Target sequence, from the histidine utilization repressor of Hyphomicrobiales: MSISTNLTLHRKILADIEEKIVSGTWPPGHRIPFEVDLAAYYDVSRMTVNKVMGQLAQSGLIERRKKGGSFVAHPKAQSAVLEIHDIADEVRSLNVDYSYQRLSITRRKAIGEELAWFPGDTPGDVLFLTCLHLAAGEPFCLEERAINLVTVPAAIEADFISAAPGPWLSSQIPWITAQHRIQAVPADRKEHKILKLTPKDACLVIERRTWNASGAVTWVRMTYPGNRHVVTADFRPASA

Starting sequence of the 69-residue minibinder: GWRYYRVEMFVRLPNGKEYDATIEVIASNPKDAKLRGLFKAAAHVKENFGDDIESAFIESVEPISESDR

Backbone model:
């Protein structure tokens, strides 16, 4: 058996099943034929089909159920970076219920990189929050956020139990400058257990730092469950 | 349901290098496609450049048919 031959068949079968899902030939909730039947249909080994089904499951296009069988998944909010302060809108665009939980809130002095927000040797006050955003009751995004209470003193009085801080900050303070860091990382921090992830899982992490004319406003780290597959993308040097 | 989307984006790396990226994903709507595209871009940059994305700007998110792929 040639590795090249299996990879060619593997890619063709994957593309064919993806097309059935995308075209609606296999709508959400549709039961996928058993692997033995797929192997016979495509004239390949069951191992080849099993790899294809594993990749489809890891991408979130199908789900395996405890009672046996695989089904076309209903679309879920796997990750959202739409507008940095509008996670609720992203979840609702998936036609599922949004919910929000503030996991913790702490008023403290600045530490670490936050110290640069404040002139002199005396650290200012920071409001630090950990928030969980849920789509259909499932973890969608873990938010870790520091708010500079010198720049945004009104944050002390805000109701962050009922509503997430991002939209509130947008309504209070127009942004002037933002810097991002966007990365795909393994889920290896203890906080990632809140997302129901293991160290074998991957995350999309988006950090943003925001300033206005008065200085630093907020830092946020948003962690989304990600797909584990590496997918080829076409990158070309800009203006080169 | 699920559709193919083409996500066009501009990305900048911390070393100052800049790229135009074309990413095709299967997603449930344009906002979902944007996020899946960002994840795939970040994964590509990590694997191929050993780096993160410093900034990304989504230039377009368009549904595409199988005939356009």
């Amino acid at each position: 058996m040639s590795i090249s031959t299996n990879l060619t068949l593997h890619r063709k079968i994957l593309a064919d099943i993806e097309e059935k899902i995308v075209s609606g030939t296999w709508p959400p909730g549709h039961r996928i034929p058993f692997e033995v039947d797929l192997a016979a249909y495509y004239d390949v080994s069951r191992m080849t089909v099993n790899k294809v089904m594993g990749q489809l499951a890891q991408s979130g296009l199908i789900e395996r159920r405890k009672k046996g069988g695989s089904f076309v998944a209903h679309p879920k909010a796997q990750s959202a970076v739409l507008e940095i302060h509008d996670i609720a809108d992203e979840v609702r665009s998936l036609n599922v219920d949004y919910s929000y939980q503030r996991l913790s809130i702490t008023r403290r002095k600045a530490i670490g990189e936050e110290l640069a927000w404040f002139p002199g040797d005396t650290p200012g006050d920071v409001l630090f929050l950990t928030c969980l955003h849920l789509a259909a009751g499932e973890p969608f995004c873990l938010e870790e956020r520091a708010i500079n209470l010198v720049t945004v003193p009104a944050a002390i009085e805000a109701d962050f139990i009922s509503a997430a801080p991002g939209p509130w900050l947008s309504s209070q303070i127009p942004w002037i400058t933002a810097q991002h860091r966007i990365q795909a990382v393994p889920a290896d921090r203890k906080e990632h257990k809140i997302l129901k992830l293991t160290p074998k899982d991957a995350c999309l992490v988006i950090e943003r730092r925001t300033w206005n004319a008065s200085g630093a406003v907020t830092w946020v780290r948003m962690t989304y469950p990600g797909n584990r597959h590496v997918v080829t993308a076409d990158f070309r040097p800009a203006s080169a | 349901g699920w559709r193919y989307y083409r996500v066009e984006m501009f990305v900048r790396l911390p070393n100052g290098k800049e790229y135009d990226a074309t990413i095709e994903v299967i997603a449930s709507n344009p906002k979902d496609a944007k996020l899946r595209g960002l994840f795939k871009a970040a994964a590509h940059v990590k694997e191929n450049f050993g780096d993160d994305i410093e900034s990304a700007f989504i230039e377009s998110v368009e549904p595409i048919s199988e005939s356009d792929r």

In the starting complex, binder strand 2 formed backbone hydrogen bonds with target Asp234, Arg236 and Ala238. Binder helix 1 lay across a surface that included target Leu94, Ile182, Leu204 and Phe235, while strand 3 and the preceding loop met target Arg181 to Gln183. All structures, and all judgments of whether binding rose, fell or held, were computed rather than measured. Each variant was compared with its parent, the best design up to that point.

## Y19T in strand 2

With Y19T, affinity for the target was predicted to decrease. Binder Tyr19 had rested against target Phe235, Arg236 and Pro237. The variant could not be placed reliably, but the short threonine probably could not cover the surface spanned by the aromatic ring. Tyr19 was kept.

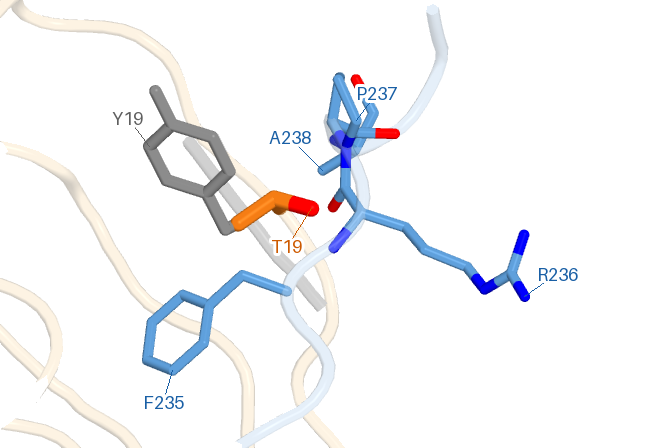
Y19T overlaid on the parent's pose near target Phe235 to Ala238, with the old side chain gray, the new one orange and target residues blue. These views use one predicted model apiece and draw its polar contacts as dashes; a bond that most other predictions lack is treated as absent in the text.

## I26L in strand 2

Of the parent and the I26L variant, the better predicted binder was the parent. Binder Ile26 had no persistent target contact, and the variant's position was uncertain, so contacts did not explain the result. Isoleucine, which was retained, may have suited the strand better because it is β-branched.

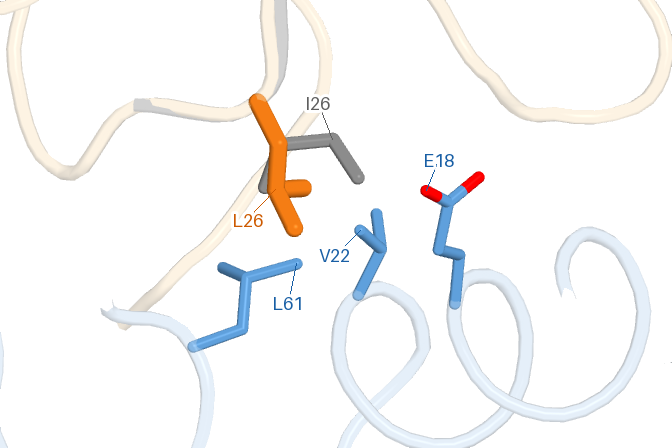
I26L overlaid on the parent's pose, with target Glu18, Val22 and Leu61.

## F39V in helix 1

F39V was modelled as an affinity-reducing substitution and was set aside. Binder Phe39 had occupied a patch formed by target Ala184, Ala202, Cys203, Leu204, Gly226 and Asn227. No dependable complex emerged for the variant. Valine probably left much of this patch uncovered, and it is also less favorable in a helix.

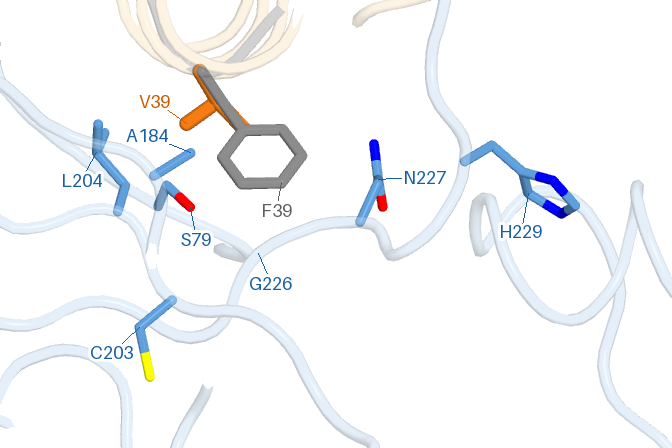
F39V overlaid on the parent's pose, with target residues including Ala184, Cys203, Leu204 and Asn227.

## P14E in a loop

Given P14E, the variant was expected to surpass the parent in binding the target. Binder Pro14 had made no lasting contact, whereas Glu14 lay against target Arg181 and formed a salt bridge with it. Pairing a carboxylate with this positive side chain plausibly accounted for the gain. The variant became the parent.

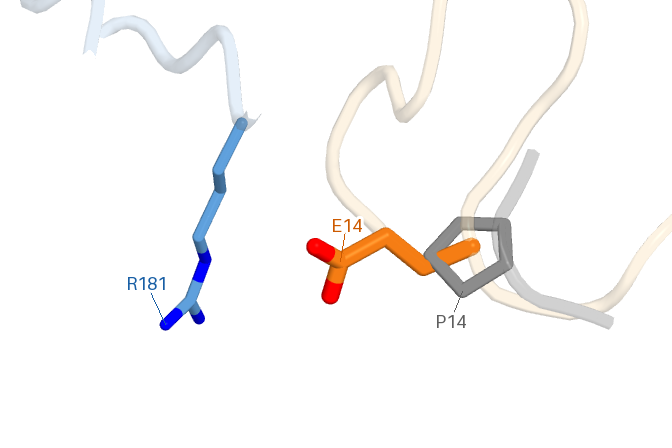
P14E beside target Arg181, with the earlier binder overlaid on the variant's pose.

## A41L in helix 1

A41L was predicted to render the binder less potent at binding the target. Binder Ala41 had only grazed target Phe235. Leu41 packed against that ring, but binder Val11 lost its own contact with it, suggesting that the larger side chain displaced existing packing in a crowded area. Ala41 stayed.

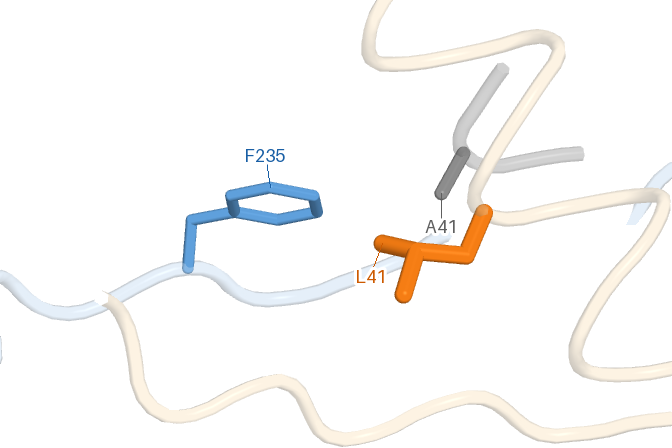
A41L beside target Phe235.

## F39I in helix 1

With F39I, predicted affinity fell steeply, and the parent was retained. The variant had no reliable placement to compare with the fit of binder Phe39 against target Ala184, Leu204 and their neighbors. As with valine, hydrophobicity alone appeared insufficient, perhaps because a β-branched side chain lacks the reach and flat face of a ring.

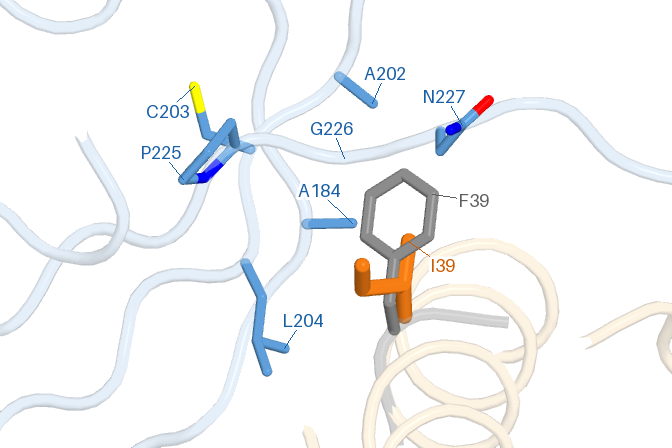
F39I with target Ala184, Ala202 to Leu204 and Pro225 to Asn227.

## I26E in strand 2

Between the parent and the I26E variant, the parent was by far the better predicted binder. In this parent, binder Ile26 touched target Val231; the variant's binding geometry was unresolved. Glutamate would put a charge beside that nonpolar side chain and, like leucine, remove β-branching from the strand. Ile26 was kept.

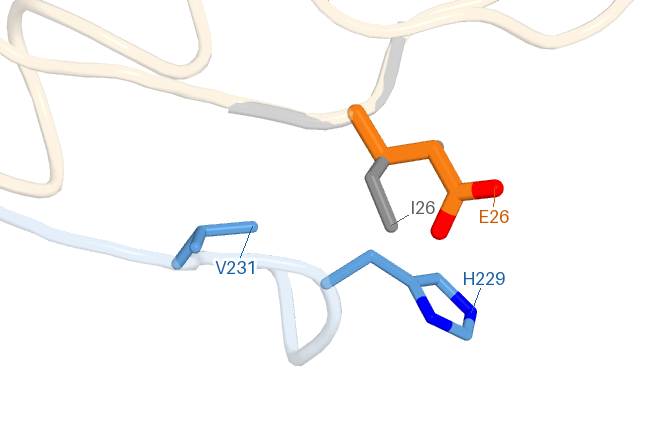
I26E overlaid on the parent's pose near target His229 and Val231.

## I23Y in strand 2

I23Y was computed to be a strongly affinity-reducing substitution and was dropped. Binder Ile23 had sat against target Ala233, beside the backbone pairing between the chains. Although the variant could not be positioned with confidence, a bulky tyrosine may have been too large for the space between the closely apposed chains.

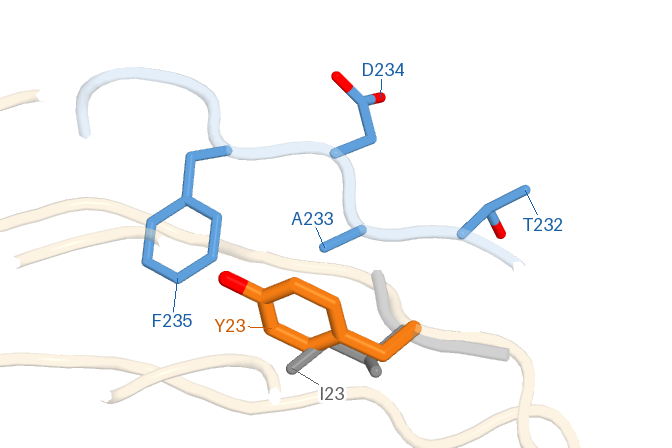
I23Y overlaid on the parent's pose along target Thr232 to Phe235.

## K40G in helix 1

Given K40G, the variant was expected to bind far better than the parent, and it was carried forward. Binder Lys40 had pressed against target Val230 and Ala233, while Gly40 only brushed Val230. Elsewhere, binder Glu8 gained a salt bridge to target Arg236, binder Arg36 a hydrogen bond to target His229, and binder Ala41 packing against target Phe235. Removing a long, charged side chain from a nonpolar spot may have let the surfaces settle together, outweighing the usual cost of glycine in a helix.

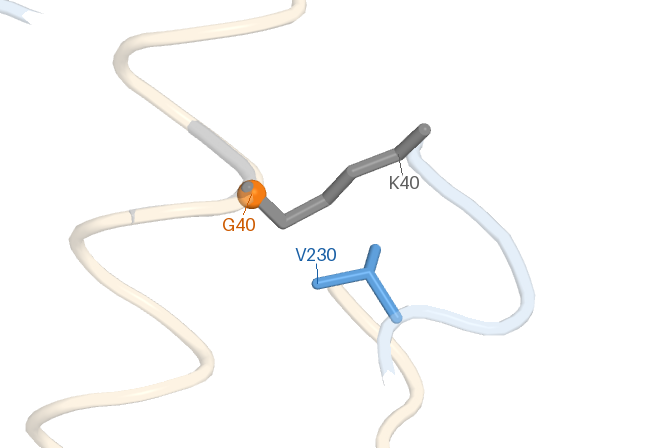
K40G near target Val230, with the earlier binder overlaid on the variant's pose.

## D32M in helix 1

D32M rendered the binder more potent in predicted binding and was adopted. Binder Asp32 had touched target Leu94 in the starting design but held no consistent contact in this parent. Met32 reached target Leu94 and Phe140, whose nonpolar surfaces probably suited a flexible, hydrophobic side chain better than a carboxylate. The gain came despite the loss of a hydrogen bond between binder Arg36 and target Asn227.

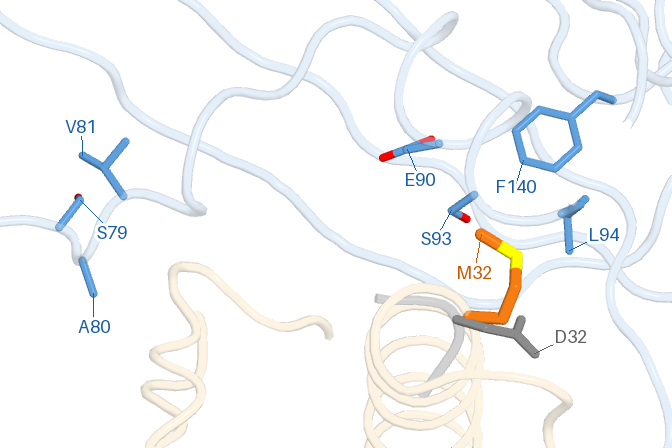
D32M with target residues including Glu90, Ser93, Leu94 and Phe140.

## D52V in a loop

With D52V, affinity was predicted to stay about the same. Binder Asp52 had formed a salt bridge with target Arg181 and both hydrogen-bonded to and touched target Gln183. Val52 packed against both residues, and binder Ile26 gained contact with target His229. The added packing may have offset the lost polar interactions. The parent was unchanged.

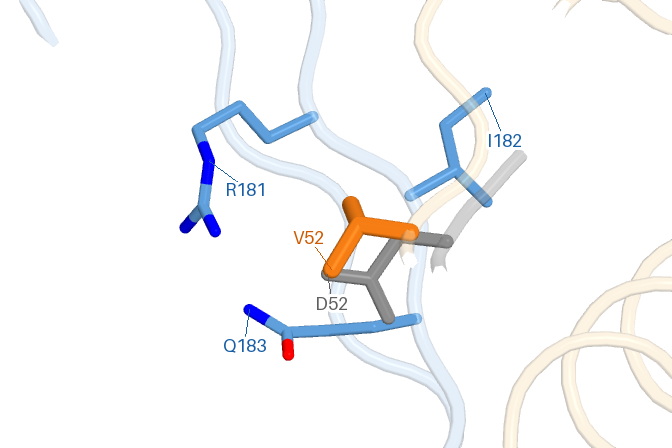
D52V beside target Arg181, Ile182 and Gln183.

## I53V in strand 3

Of the parent and the I53V variant, neither was clearly the better predicted binder. Both binder residues made a backbone hydrogen bond with target Ile182 and nestled against it. Valine preserved the nonpolar, β-branched character, so the extra carbon of isoleucine seemed to matter little. Ile53 remained.

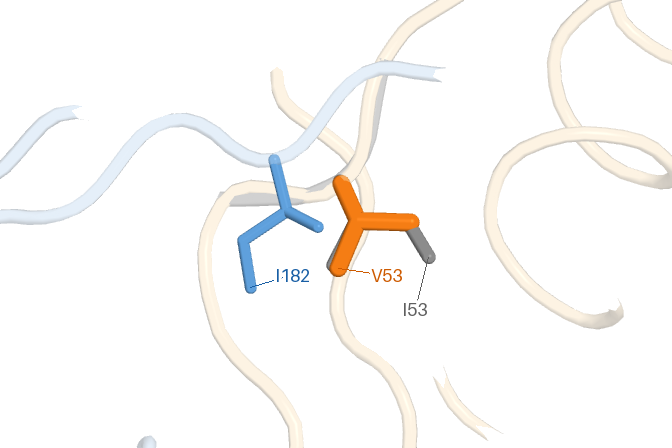
I53V beside target Ile182.

## S28P in a loop and R36H in helix 1

Together, S28P and R36H were modelled as affinity-enhancing, and both entered the parent. Binder Pro28, like serine, only skimmed target Leu94, and binder His36, like arginine, lay against target Asn227 and His229. Binder Lys31 and Phe39 gained contacts with target Asp89 and Asn227, respectively, while binder Leu35 lost contact with target Leu204. Proline may have stiffened the loop, or histidine may have fitted more compactly, but neither substitution was tested alone.

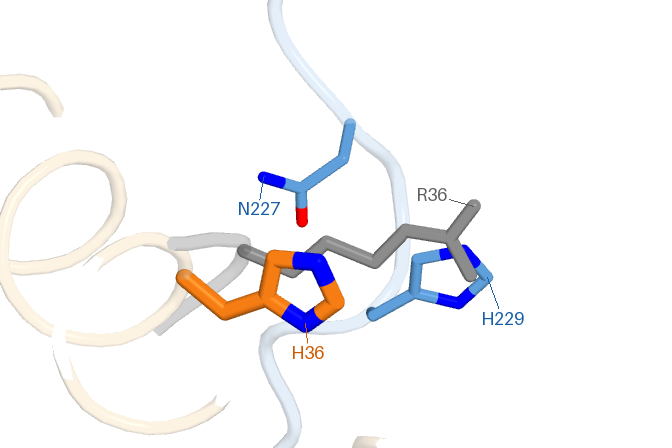
R36H beside target Asn227 and His229.

## F39Y in helix 1

Given F39Y, the variant was expected to roughly equal the parent in binding. Binder Tyr39 contacted the same target residues as Phe39, including Ala184, Leu204 and Asn227. This supported the inference that the patch favored an aromatic ring, with the hydroxyl tolerated but adding no evident benefit. Phe39 was kept.

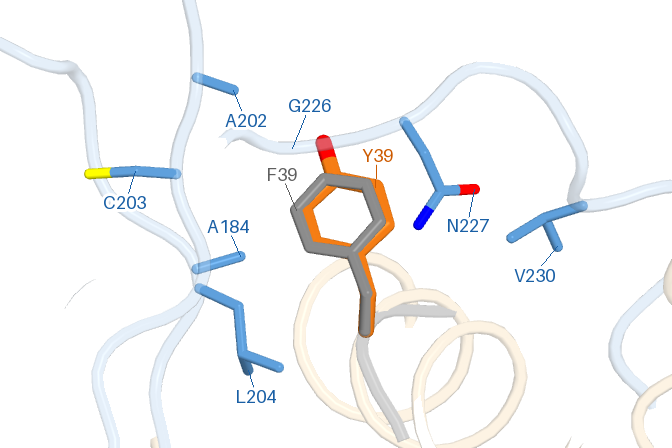
F39Y with target Ala184, Ala202 to Leu204, Gly226, Asn227 and Val230.

## E14Q in a loop and A42W in helix 1

E14Q with A42W was predicted to make the binder far less potent at binding the target, and neither was kept. Binder Glu14 had formed a salt bridge with target Arg181, and binder Ala42 had fitted against target Gln183 and Ala184. The variant yielded no trustworthy arrangement. Glutamine would forfeit the charge pairing, and tryptophan could have crowded the helix away from the target, but their effects could not be separated.

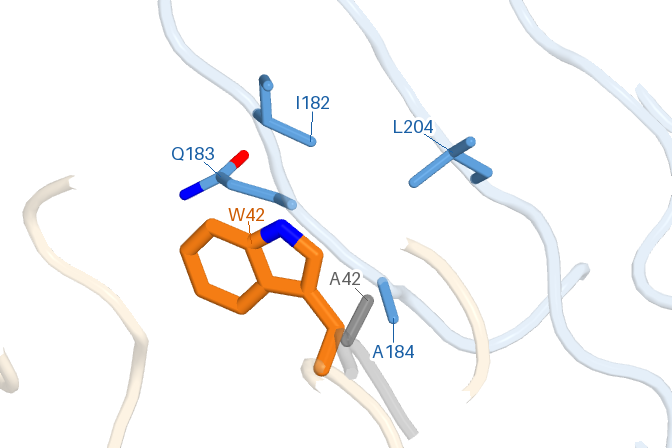
A42W with target Ile182, Gln183, Ala184 and Leu204.

## F39R in helix 1

With F39R, computed affinity dropped sharply, and the parent stood. Binder Arg39 still touched target Leu204, Gly226 and Asn227, and it added hydrogen bonds to Asn227 and the backbone of target Pro225. However, it lost the contacts that Phe39 had made with target Ala184, Ala202 and Cys203, and binder His36 lost contact with Asn227. The hydrogen bonds apparently did not compensate for lost packing and a charge in a largely nonpolar patch.

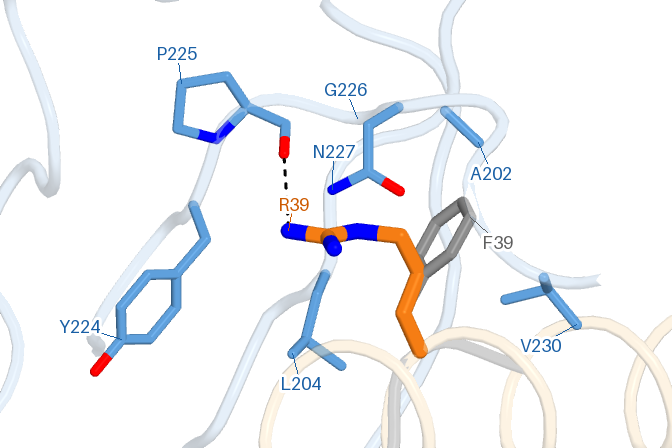
F39R with target Ala202, Leu204, Tyr224 to Asn227 and Val230.

## The resulting design and the target's preferences

The best design carried P14E, S28P, D32M, R36H and K40G. It was predicted to bind far better than the starting design, and its interface was modelled with confidence.

Final sequence: GWRYYRVEMFVRLENGKEYDATIEVIAPNPKMAKLHGLFGAAAHVKENFGDDIESAFIESVEPISESDR

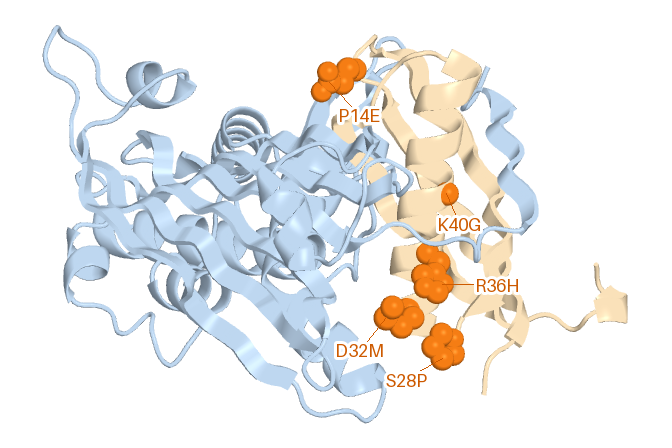
The final complex, with the target pale blue, the binder pale orange and side chains that differ from the start as orange spheres.

The predictions favored a binder that paired strand 2 with the target backbone between His229 and Ala238 and laid helix 1 across the adjoining surface. On the strand, they favored aromatic Tyr19 against target Phe235 to Pro237, and β-branched, nonpolar Ile23 and Ile26 against target Ala233 and Val231. On the helix, they favored phenylalanine or tyrosine at position 39, glycine over lysine at 40, small alanine at 41, and hydrophobic methionine at 32, facing target Leu94 and Phe140. They also favored an acidic residue at binder position 14 opposite target Arg181, and binder Pro28 and His36 as a pair. Binder positions 52 and 53 each tolerated valine.

The predictions argued against replacing the rings at binder positions 19 and 39 with short, branched side chains, against glutamate or leucine at 26, and against arginine at 39. They also disfavored extra bulk at 23 and 41, and possibly at 42, where tryptophan was tested only alongside E14Q.